# An antibody Fv against a bacterial GIY-YIG domain-containing protein

Target sequence: MYTVYILQNQTTQRHYIGHTKDLKHRLNRHNTGRNVSTKSSGKWAVVYRETFSDKKNAWTRETQIKKYKGGEAFKKLLQ

Starting antibody: VH: QVQLVQSGAEVKKPGASVKVSCKASGYDFTVYYLHWVRQAPGQRLEWMGDISPLLGDAGYNQKFKGRVTITRDTSASTAYMELSSLRSEDTAVYYCARLVDSYRLSWGQGTLVTVSS VL: DIVMTQSPLSLPVTPGEPASISCRSRQSREYRKYLKLLAWYLQKPGQSPQLLIYKVSNRASGVPDRFSGSGSGTDFTLKISRVEAEDVGVYYCFQNAGGRLTFGGGTKLEIK

A model of the two together, with the target as the first chain:
């Protein structure tokens, strides 16, 4: 079971997009500053999640979401 | 469509405890932080704490140290705030609120808790 | 800790006249970075607060252009160019400092 997720920093509003087999563990790492990509940014919230049984499908979805570049498709995803 | 529906008003005596519920609908409950904010009659809004529904961990305003407990039940899409050792100055409207985009709070309808002897 | 002080506490205004509300934040230097997200809320009588201004100067959706926000450093201002009867209520400045939410003491706007 793979989860594609989007985090948003509660203060800076920056987004982080990834996939994981354990979202609880991954969010905890982001919030304790153990992930280099998010460690300096403060508290993160999960704002989107979507599950897949196949890693390739999860990676494909993650890549698709990253291609939205924060545009209208991205905003609709988070509505 | 997104709704936060809180439990009804309560009247309590000093020294008792109160537990207010906040049922979420219209979105994935594990997404976004939920906050608790209270407002005594004629007073400012006062942040009490928050919870990550995914992790279940809570953060608190030190003013309420030891008296407030924030929890959630993901299967019921419901968050809870329990305030113990009630005093008359705890008479207030208690709100749950969902924080979106770092500054946008979507509020529940509020729960009046009256503490009187 | 963070303390947000508003002035005035009470603001009676004749309809059609301008109004100005100030908010000053006192906090350790380390928290000043969060002031770029300073927001203003209006709580109308009997209602929960509603967002007016975010990130110091951006109007929320549906907020009339007679509302404007400005500020720098630790001092912020909300202005209403022409007050209308529907603007009555209590105005709060708001800061999210890394998940800790702080509200100002409020400014009650009234029609005189």
């Amino acid at each position: 079971m793979y989860t594609v997720y989007i985090l948003q920093n509660q203060t800076t509003q920056r987004h982080y997009i990834g996939h994981t087999k354990d979202l609880k563990h991954r969010l905890n790492r982001h919030n304790t500053g153990r992930n280099v990509s998010t460690k300096s940014s403060g508290k993160w919230a999960v704002v989107y999640r979507e599950t897949f049984s196949d890693k390739k499908n999860a990676w494909t979805r993650e890549t698709q979401i990253k291609k939205y570049k924060g545009g209208e498709a991205f905003k609709k995803l988070l509505q | 469509q997104v709704q936060l529906v809180q439990s009804g008003a309560e009247v309590k005596k000093p020294g008792a405890s109160v537990k207010v519920s906040c049922k979420a609908s219209g979105y994935d409950f594990t997404v976004y932080y939920l906050h608790w904010v209270r407002q005594a009659p004629g007073q400012r809004l006062e942040w009490m704490g928050d919870i990550s529904p995914l992790l279940g961990d809570a953060g608190y305003n030190q003013k309420f140290k030891g008296r407030v407990t924030i929890t959630r039940d993901t299967s019921a899409s419901t968050a809870y705030m329990e305030l113990s050792s009630l005093r008359s100055e705890d008479t207030a409207v208690y709100y749950c609120a969902r924080l979106v985009d770092s500054y946008r709070l979507s509020w529940g309808q509020g729960t009046l808790v009256t503490v009187s002897s | 800790d963070i303390v947000m002080t508003q002035s005035p506490l009470s603001l009676p205004v004749t309809p059609g006249e301008p109004a100005s509300i100030s908010c000053r934040s006192r906090q350790s230097r380390e928290y000043r970075k969060y002031l770029k997200l300073l927001a203003w809320y209006l709580q109308k009588p009997g209602q929960s607060p509603q967002l007016l201004i975010y990130k110091v100067s951006n109007r929320a959706s549906g907020v009339p252009d007679r509302f404007s926000g400005s500020g720098s450093g630790t001092d912020f201002t909300l202005k209403i160019s022409r007050v209308e009867a529907e603007d009555v209520g209590v105005y709060y400045c708001f800061q999210n400092a890394g998940g800790r939410l702080t509200f100002g003491g409020g400014t009650k706007l009234e029609i005189k």

The site spans strands, a helix and loops of this GIY-YIG domain-containing protein. At the start, heavy CDR-H1 lies along target Val46, Val47 and Arg49, while CDR-H2 meets target Lys43 and the helix carrying Leu23, Lys24 and Leu27. CDR-H3 and the light chain gather around target residues Gln8 to Gln13. Numbering is sequential along each chain rather than following an antibody scheme.

All structures and binding outcomes here are computed, not measured.

## CDR-H3 and CDR-H1

Q: What does heavy Val100Gly do in CDR-H3?

A: It outperforms the starting design by a wide margin in silico and is kept. Valine has no stable target contact, and glycine only grazes target Gln8 and Gln13. Nearby, however, heavy Tyr103 now meets target Thr11 and hydrogen-bonds to its backbone, and heavy Ser102 takes over a backbone bond to target Gln13 from heavy Asp101. Glycine probably lets the loop settle into a shape that valine resists.

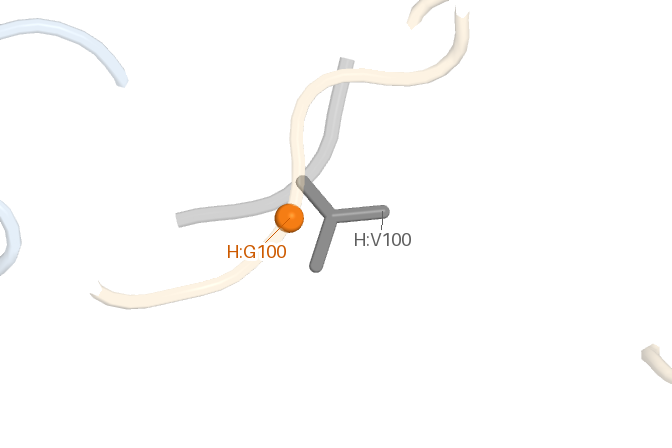
Heavy Val100Gly, with the old side chain gray and the new orange; target residues, blue in these close-ups, are too distant to be drawn here. These views use one predicted model apiece and draw its polar contacts as dashes; the text goes by what most predictions agree on, which may be fewer bonds.

Q: And heavy Val31Phe, in CDR-H1?

A: The predicted effect is positive, and the mutation is carried forward. Valine rests against target Val46 and Val47, whereas phenylalanine also reaches Tyr48 and Arg49. The broad ring likely covers more of this partly hydrophobic strand.

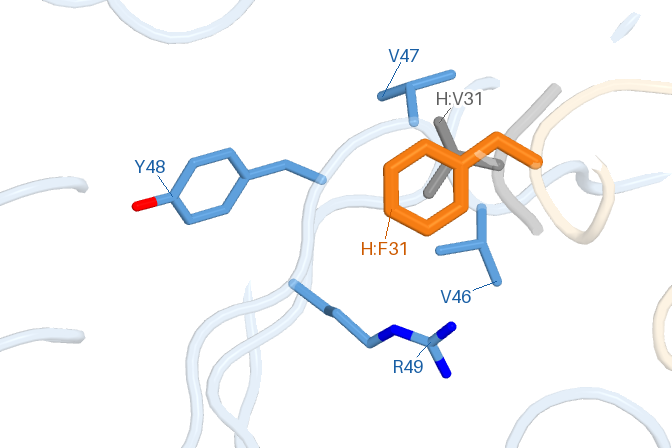
Heavy Val31Phe with target Val46, Val47, Tyr48 and Arg49.

## CDR-L3, CDR-H1 and CDR-H2

Q: How does light Asn96Leu fare in CDR-L3?

A: The modelled interface deteriorates sharply. Asparagine hydrogen-bonds to the backbone of target Gln10, and its own backbone bonds to target Thr11. Leucine touches the same residues without those bonds, and light Gly99 loses its backbone bond to target Lys43. Nonpolar contact seems a poor substitute on this polar loop.

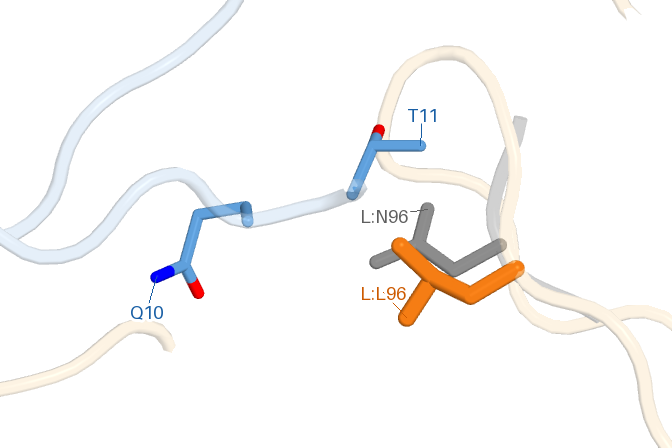
Light Asn96Leu with target Gln10 and Thr11.

Q: What comes of heavy Tyr33Asn + Leu54Pro, in CDR-H1 and CDR-H2?

A: This mutant underperforms badly in silico. Heavy Tyr33 lies against target Gln10, Lys43 and Ala45 and bonds to Asn31, while heavy Leu54 covers target Leu23, Lys24 and Leu27. The mutant cannot be placed reliably, so its contacts are unknown. Lost packing or a proline-distorted loop could be responsible, but neither mutation is isolated.

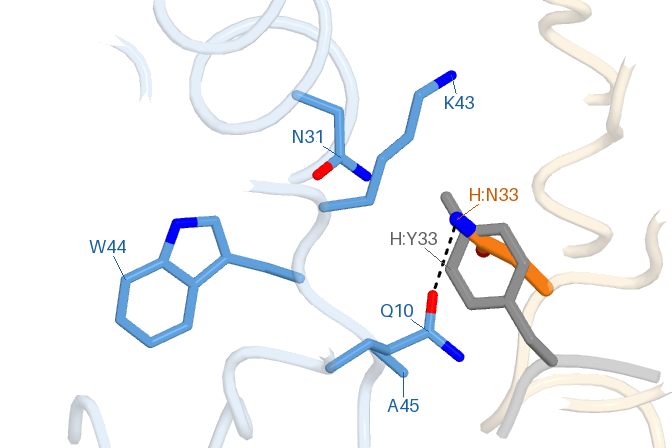
Heavy Tyr33Asn with target Gln10, Asn31, Lys43, Trp44 and Ala45.

Q: What about heavy Tyr33Leu + Asp50Glu, in the same loops?

A: The pair is predicted to be harmless but no help, and is not adopted. Leucine keeps contact with target Gln10 and Ala45, giving up Lys43 and the bond to Asn31. Glutamate preserves the salt bridge to target Lys43, and heavy Asp57 joins in. Tyrosine thus appears replaceable in this pairing, though a loss and a gain may be cancelling.

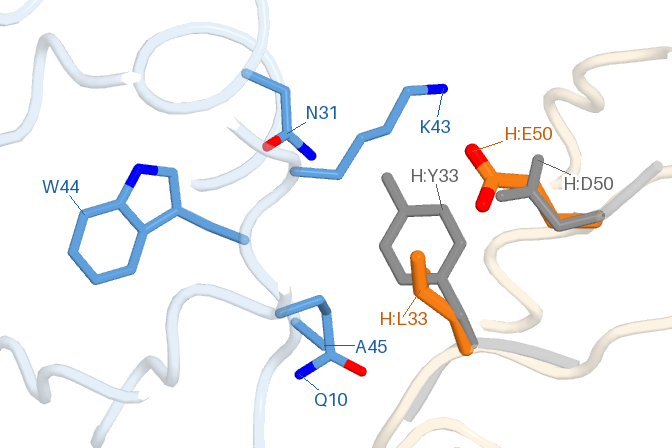
Heavy Tyr33Leu + Asp50Glu with target Gln10, Asn31, Lys43, Trp44 and Ala45.

## CDR-H3 and its neighbouring loops

Q: What happens with heavy Tyr103Phe, in CDR-H3?

A: The predicted effect is negative. Tyrosine touches target Thr11 and Gln13 and hydrogen-bonds to the Thr11 backbone. Phenylalanine, lacking the hydroxyl, engages only Gln13, and heavy Leu99 slips off target Gln10. These losses may together account for the drop in this setting.

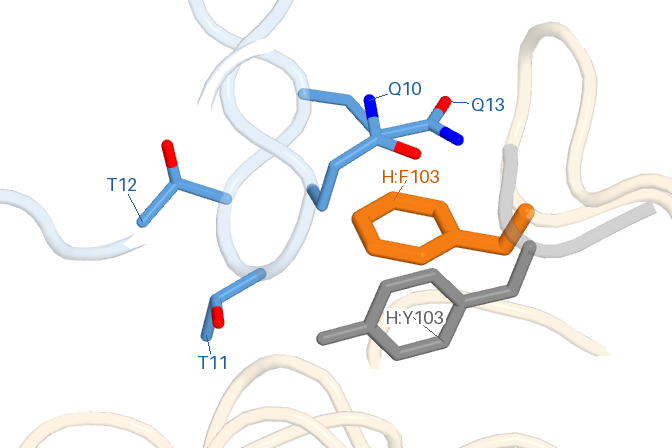
Heavy Tyr103Phe with target Gln10, Thr11, Thr12 and Gln13.

Q: Where does heavy Leu99His, in the same loop, lead?

A: It is predicted to be very harmful. Histidine keeps leucine's contact with target Gln10 and adds hydrogen bonds to that residue's backbone and to target Gln13. Meanwhile, heavy Leu54 loses target Leu27 and heavy Leu55 loses target Asn28. The local contacts do not explain the drop, though the antibody may be shifting against the helix.

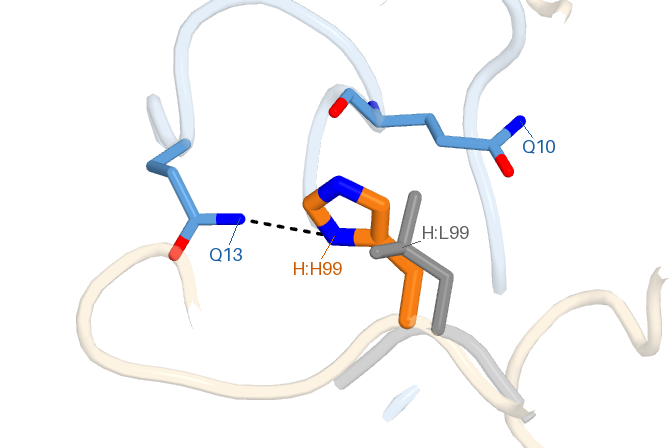
Heavy Leu99His with target Gln10 and Gln13.

Q: How does heavy Ser52Asn + Asp101Gln, in CDR-H2 and CDR-H3, compare?

A: The modelled interface improves, and this becomes the best design so far. Serine merely brushes target Leu27, whereas asparagine bonds to the backbone of target Trp44. Glutamine keeps aspartate's bond to target Gln8, adds a bond to His15 and reaches Leu78. Heavy Tyr27, Asp28 and Phe31 also engage the target's terminal Gln79, although heavy Tyr33 releases target Asn31. Longer amide side chains plausibly suit these spots, but the credit cannot be divided.

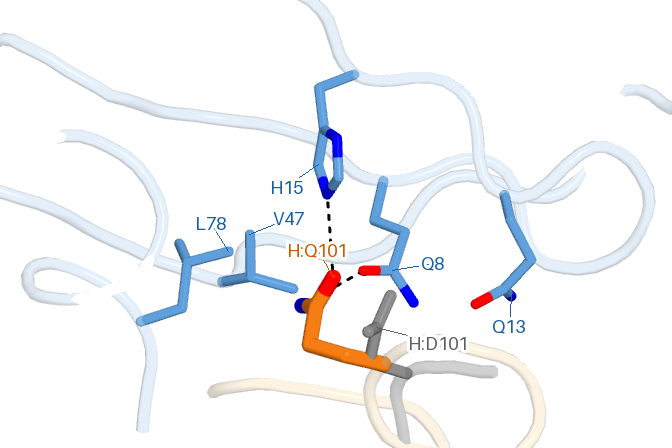
Heavy Asp101Gln with target Gln8, Gln13, His15, Val47 and Leu78.

Q: What does heavy Tyr103Phe do on this new background?

A: The predicted effect is neutral, and tyrosine stays. The ring again gives up target Thr11 and retains Gln13, but no loss of the heavy Leu99 contact appears this time. Light Asn96 also makes additional contact with target Thr11. The hydroxyl's value seems to depend on its surroundings.

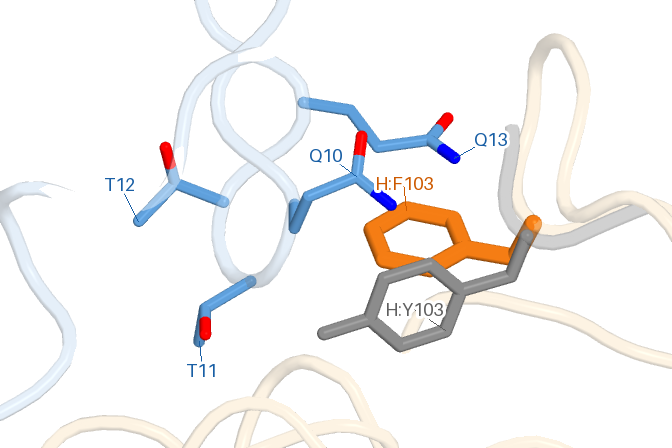
Heavy Tyr103Phe on the new background, with target Gln10, Thr11, Thr12 and Gln13.

Q: What of light Asn96Glu, in CDR-L3?

A: The mutant falls far behind the best design so far in silico. Glutamate touches target Gln10 and Thr11 and bonds to the latter, but loses asparagine's bond to the Gln10 backbone. Heavy CDR-H1 contacts with target Gln79 disappear too. Like leucine, glutamate cannot donate a side-chain hydrogen bond to a backbone carbonyl, which may be the shared problem.

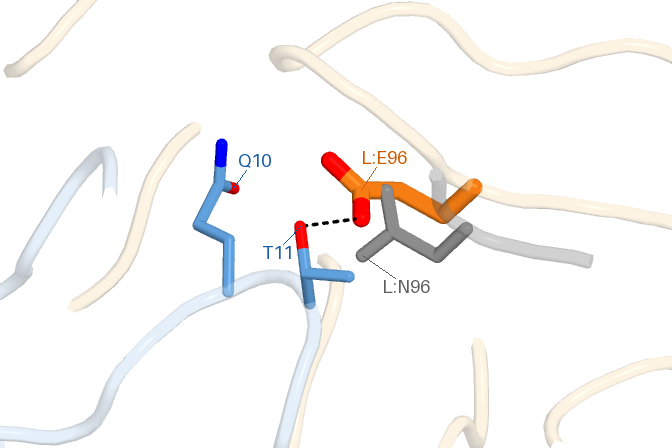
Light Asn96Glu with target Gln10 and Thr11.

Q: Back in CDR-H3, what follows from heavy Gly100Thr?

A: The predicted effect is strongly negative. Glycine's backbone now bonds to target Gln8, which threonine only skims, and heavy CDR-H1 again loses contacts with target Gln79. Threonine and valine both branch next to the backbone, so each may restrict the loop in the same way.

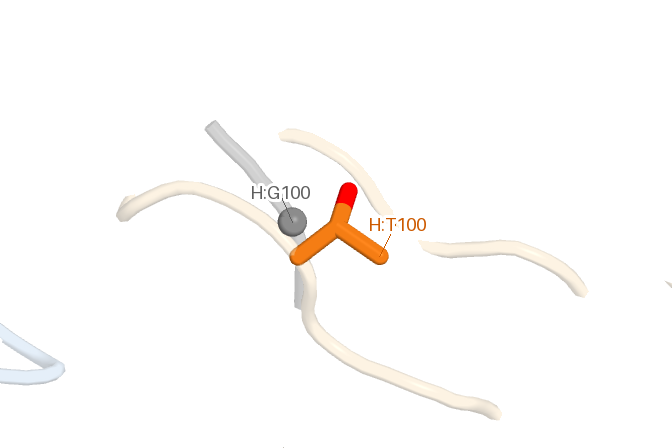
Heavy Gly100Thr, with no target residue near enough to be drawn.

## CDR-H1 and CDR-H2

Q: How does heavy Tyr27His + Leu55Phe, spanning these loops, turn out?

A: It underperforms in silico. Histidine drops tyrosine's contact with target Gln79, and phenylalanine trades leucine's contact with target Asn28 for Leu23, keeping Lys24 and Leu27. Heavy Tyr33 gains bonds to target Asn31 and Trp44, but heavy Asp28 and Thr30 lose their salt bridge and hydrogen bond to target Arg49. Those losses likely outweigh the gains; either mutation could be the cause.

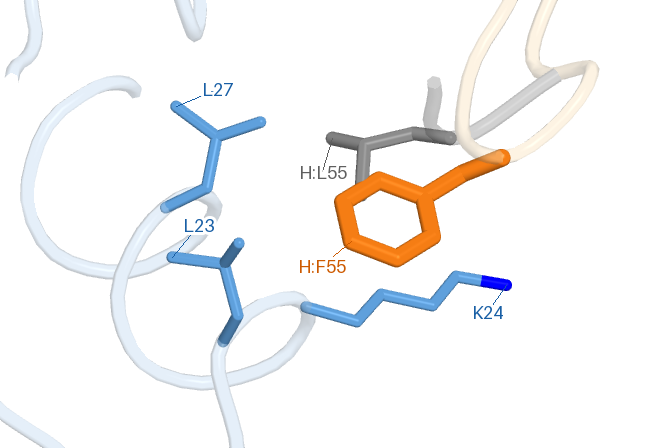
Heavy Leu55Phe with target Leu23, Lys24 and Leu27, the old binder laid onto the new pose.

Q: What is the effect of heavy Tyr32Gly, in CDR-H1?

A: The modelled interface deteriorates. The backbone-to-backbone bond with target Val46 survives, but tyrosine's contacts with target Val47 and Gln79 go, including its bond to the Gln79 backbone. Neighbouring heavy residues release Gln79 as well, suggesting that the ring helps hold the target's tail in place.

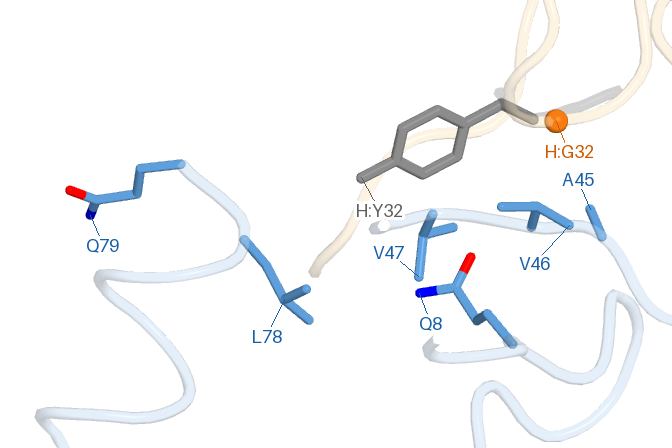
Heavy Tyr32Gly with target Gln8, Ala45, Val46, Val47, Leu78 and Gln79.

Q: And heavy Thr30Glu, in the same loop?

A: This mutation is predicted to do considerable harm. Threonine hydrogen-bonds to target Arg49, whereas glutamate makes no lasting target contact despite its complementary charge. Nearby contacts with target Gln79 are also lost. The longer side chain may be poorly placed, or repelled by heavy Asp28.

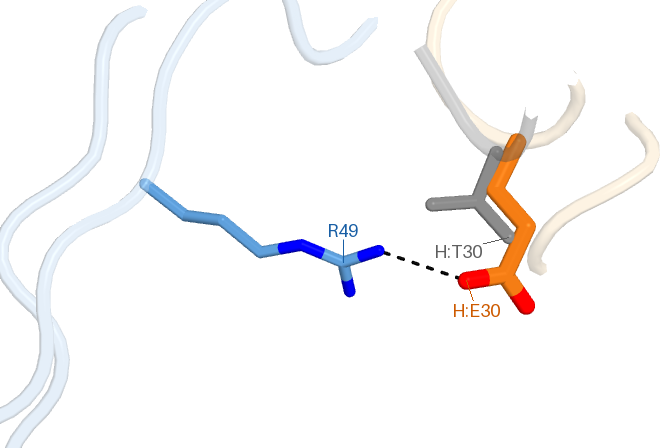
Heavy Thr30Glu with target Arg49.

## Beside target Gln10 to Gln13

Q: What does heavy Ser102Ile do in CDR-H3?

A: The modelled interface is essentially unchanged, and serine is retained. Both residues bond to target Gln13 through their own backbone, which probably explains why such different side chains serve equally well.

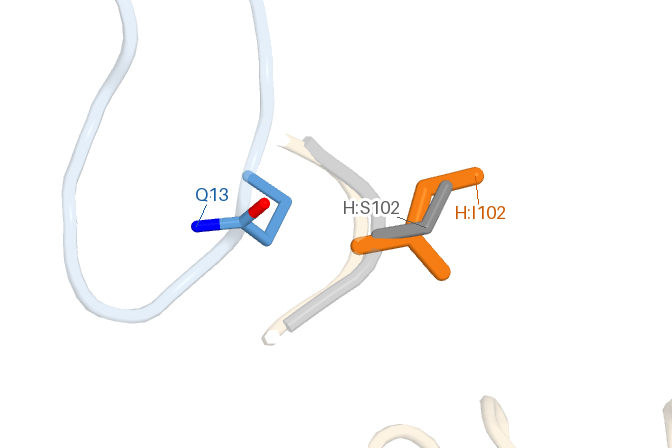
Heavy Ser102Ile with target Gln13.

Q: How does light Asn96Thr fare in CDR-L3?

A: It performs about level with the best design so far in silico and is not adopted. Threonine loses asparagine's bond to the target Gln10 backbone, but bonds to the target Thr11 backbone instead and keeps the other bond to that residue. Light Gly99 also bonds to target Thr11. Compared with leucine and glutamate, this suggests that a small hydrogen-bond donor is what fits.

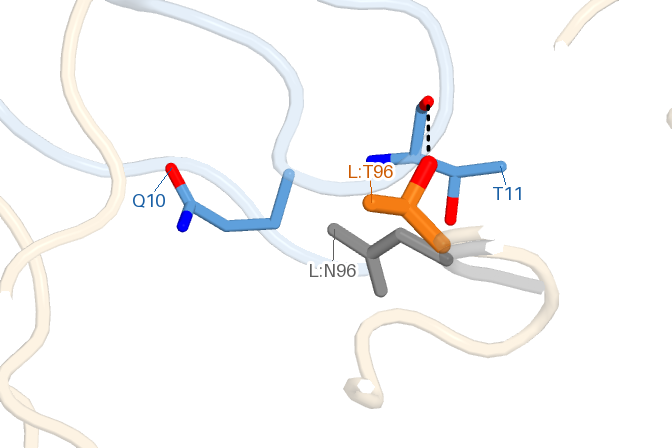
Light Asn96Thr with target Gln10 and Thr11.

## The whole interface

The best design overall carries heavy Val31Phe + Ser52Asn + Val100Gly + Asp101Gln and the original light chain. It far outperforms the start in silico, with a confidently modelled interface.

Final antibody: VH: QVQLVQSGAEVKKPGASVKVSCKASGYDFTFYYLHWVRQAPGQRLEWMGDINPLLGDAGYNQKFKGRVTITRDTSASTAYMELSSLRSEDTAVYYCARLGQSYRLSWGQGTLVTVSS VL: DIVMTQSPLSLPVTPGEPASISCRSRQSREYRKYLKLLAWYLQKPGQSPQLLIYKVSNRASGVPDRFSGSGSGTDFTLKISRVEAEDVGVYYCFQNAGGRLTFGGGTKLEIK

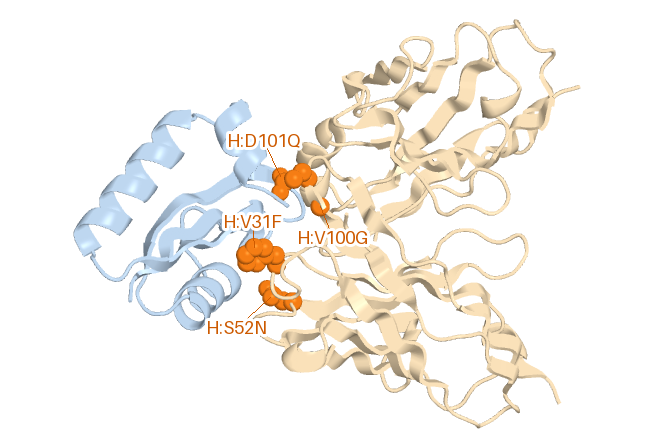
The final complex, with the target pale blue, the antibody pale orange and the side chains that differ from the start as orange spheres.

Along target Val46 to Arg49 and at Gln79, the predictions favor aromatic side chains at heavy 31 and 32, with heavy Asp28 and Thr30 holding Arg49. The favored design also sets heavy Leu54 and Leu55 against the target helix and an acid at heavy 50 against target Lys43. Amides at heavy 52 and 101, supported only as a pair, reach the target's Trp44 backbone and its Gln8 and His15.

Around target Gln8 to Gln13, the predictions favor glycine at heavy 100, leucine at heavy 99 and a small donor, asparagine or threonine, at light 96. Heavy 102 accepts serine or isoleucine, while tyrosine is the safer ring at heavy 103.

They disfavor valine or threonine at heavy 100, histidine at heavy 99, glycine at heavy 32, glutamate at heavy 30, and leucine or glutamate at light 96, as well as the pairs heavy Tyr33Asn + Leu54Pro and heavy Tyr27His + Leu55Phe. Loop shape and well-placed backbone hydrogen bonds appear to matter more here than simply adding charge or polar groups.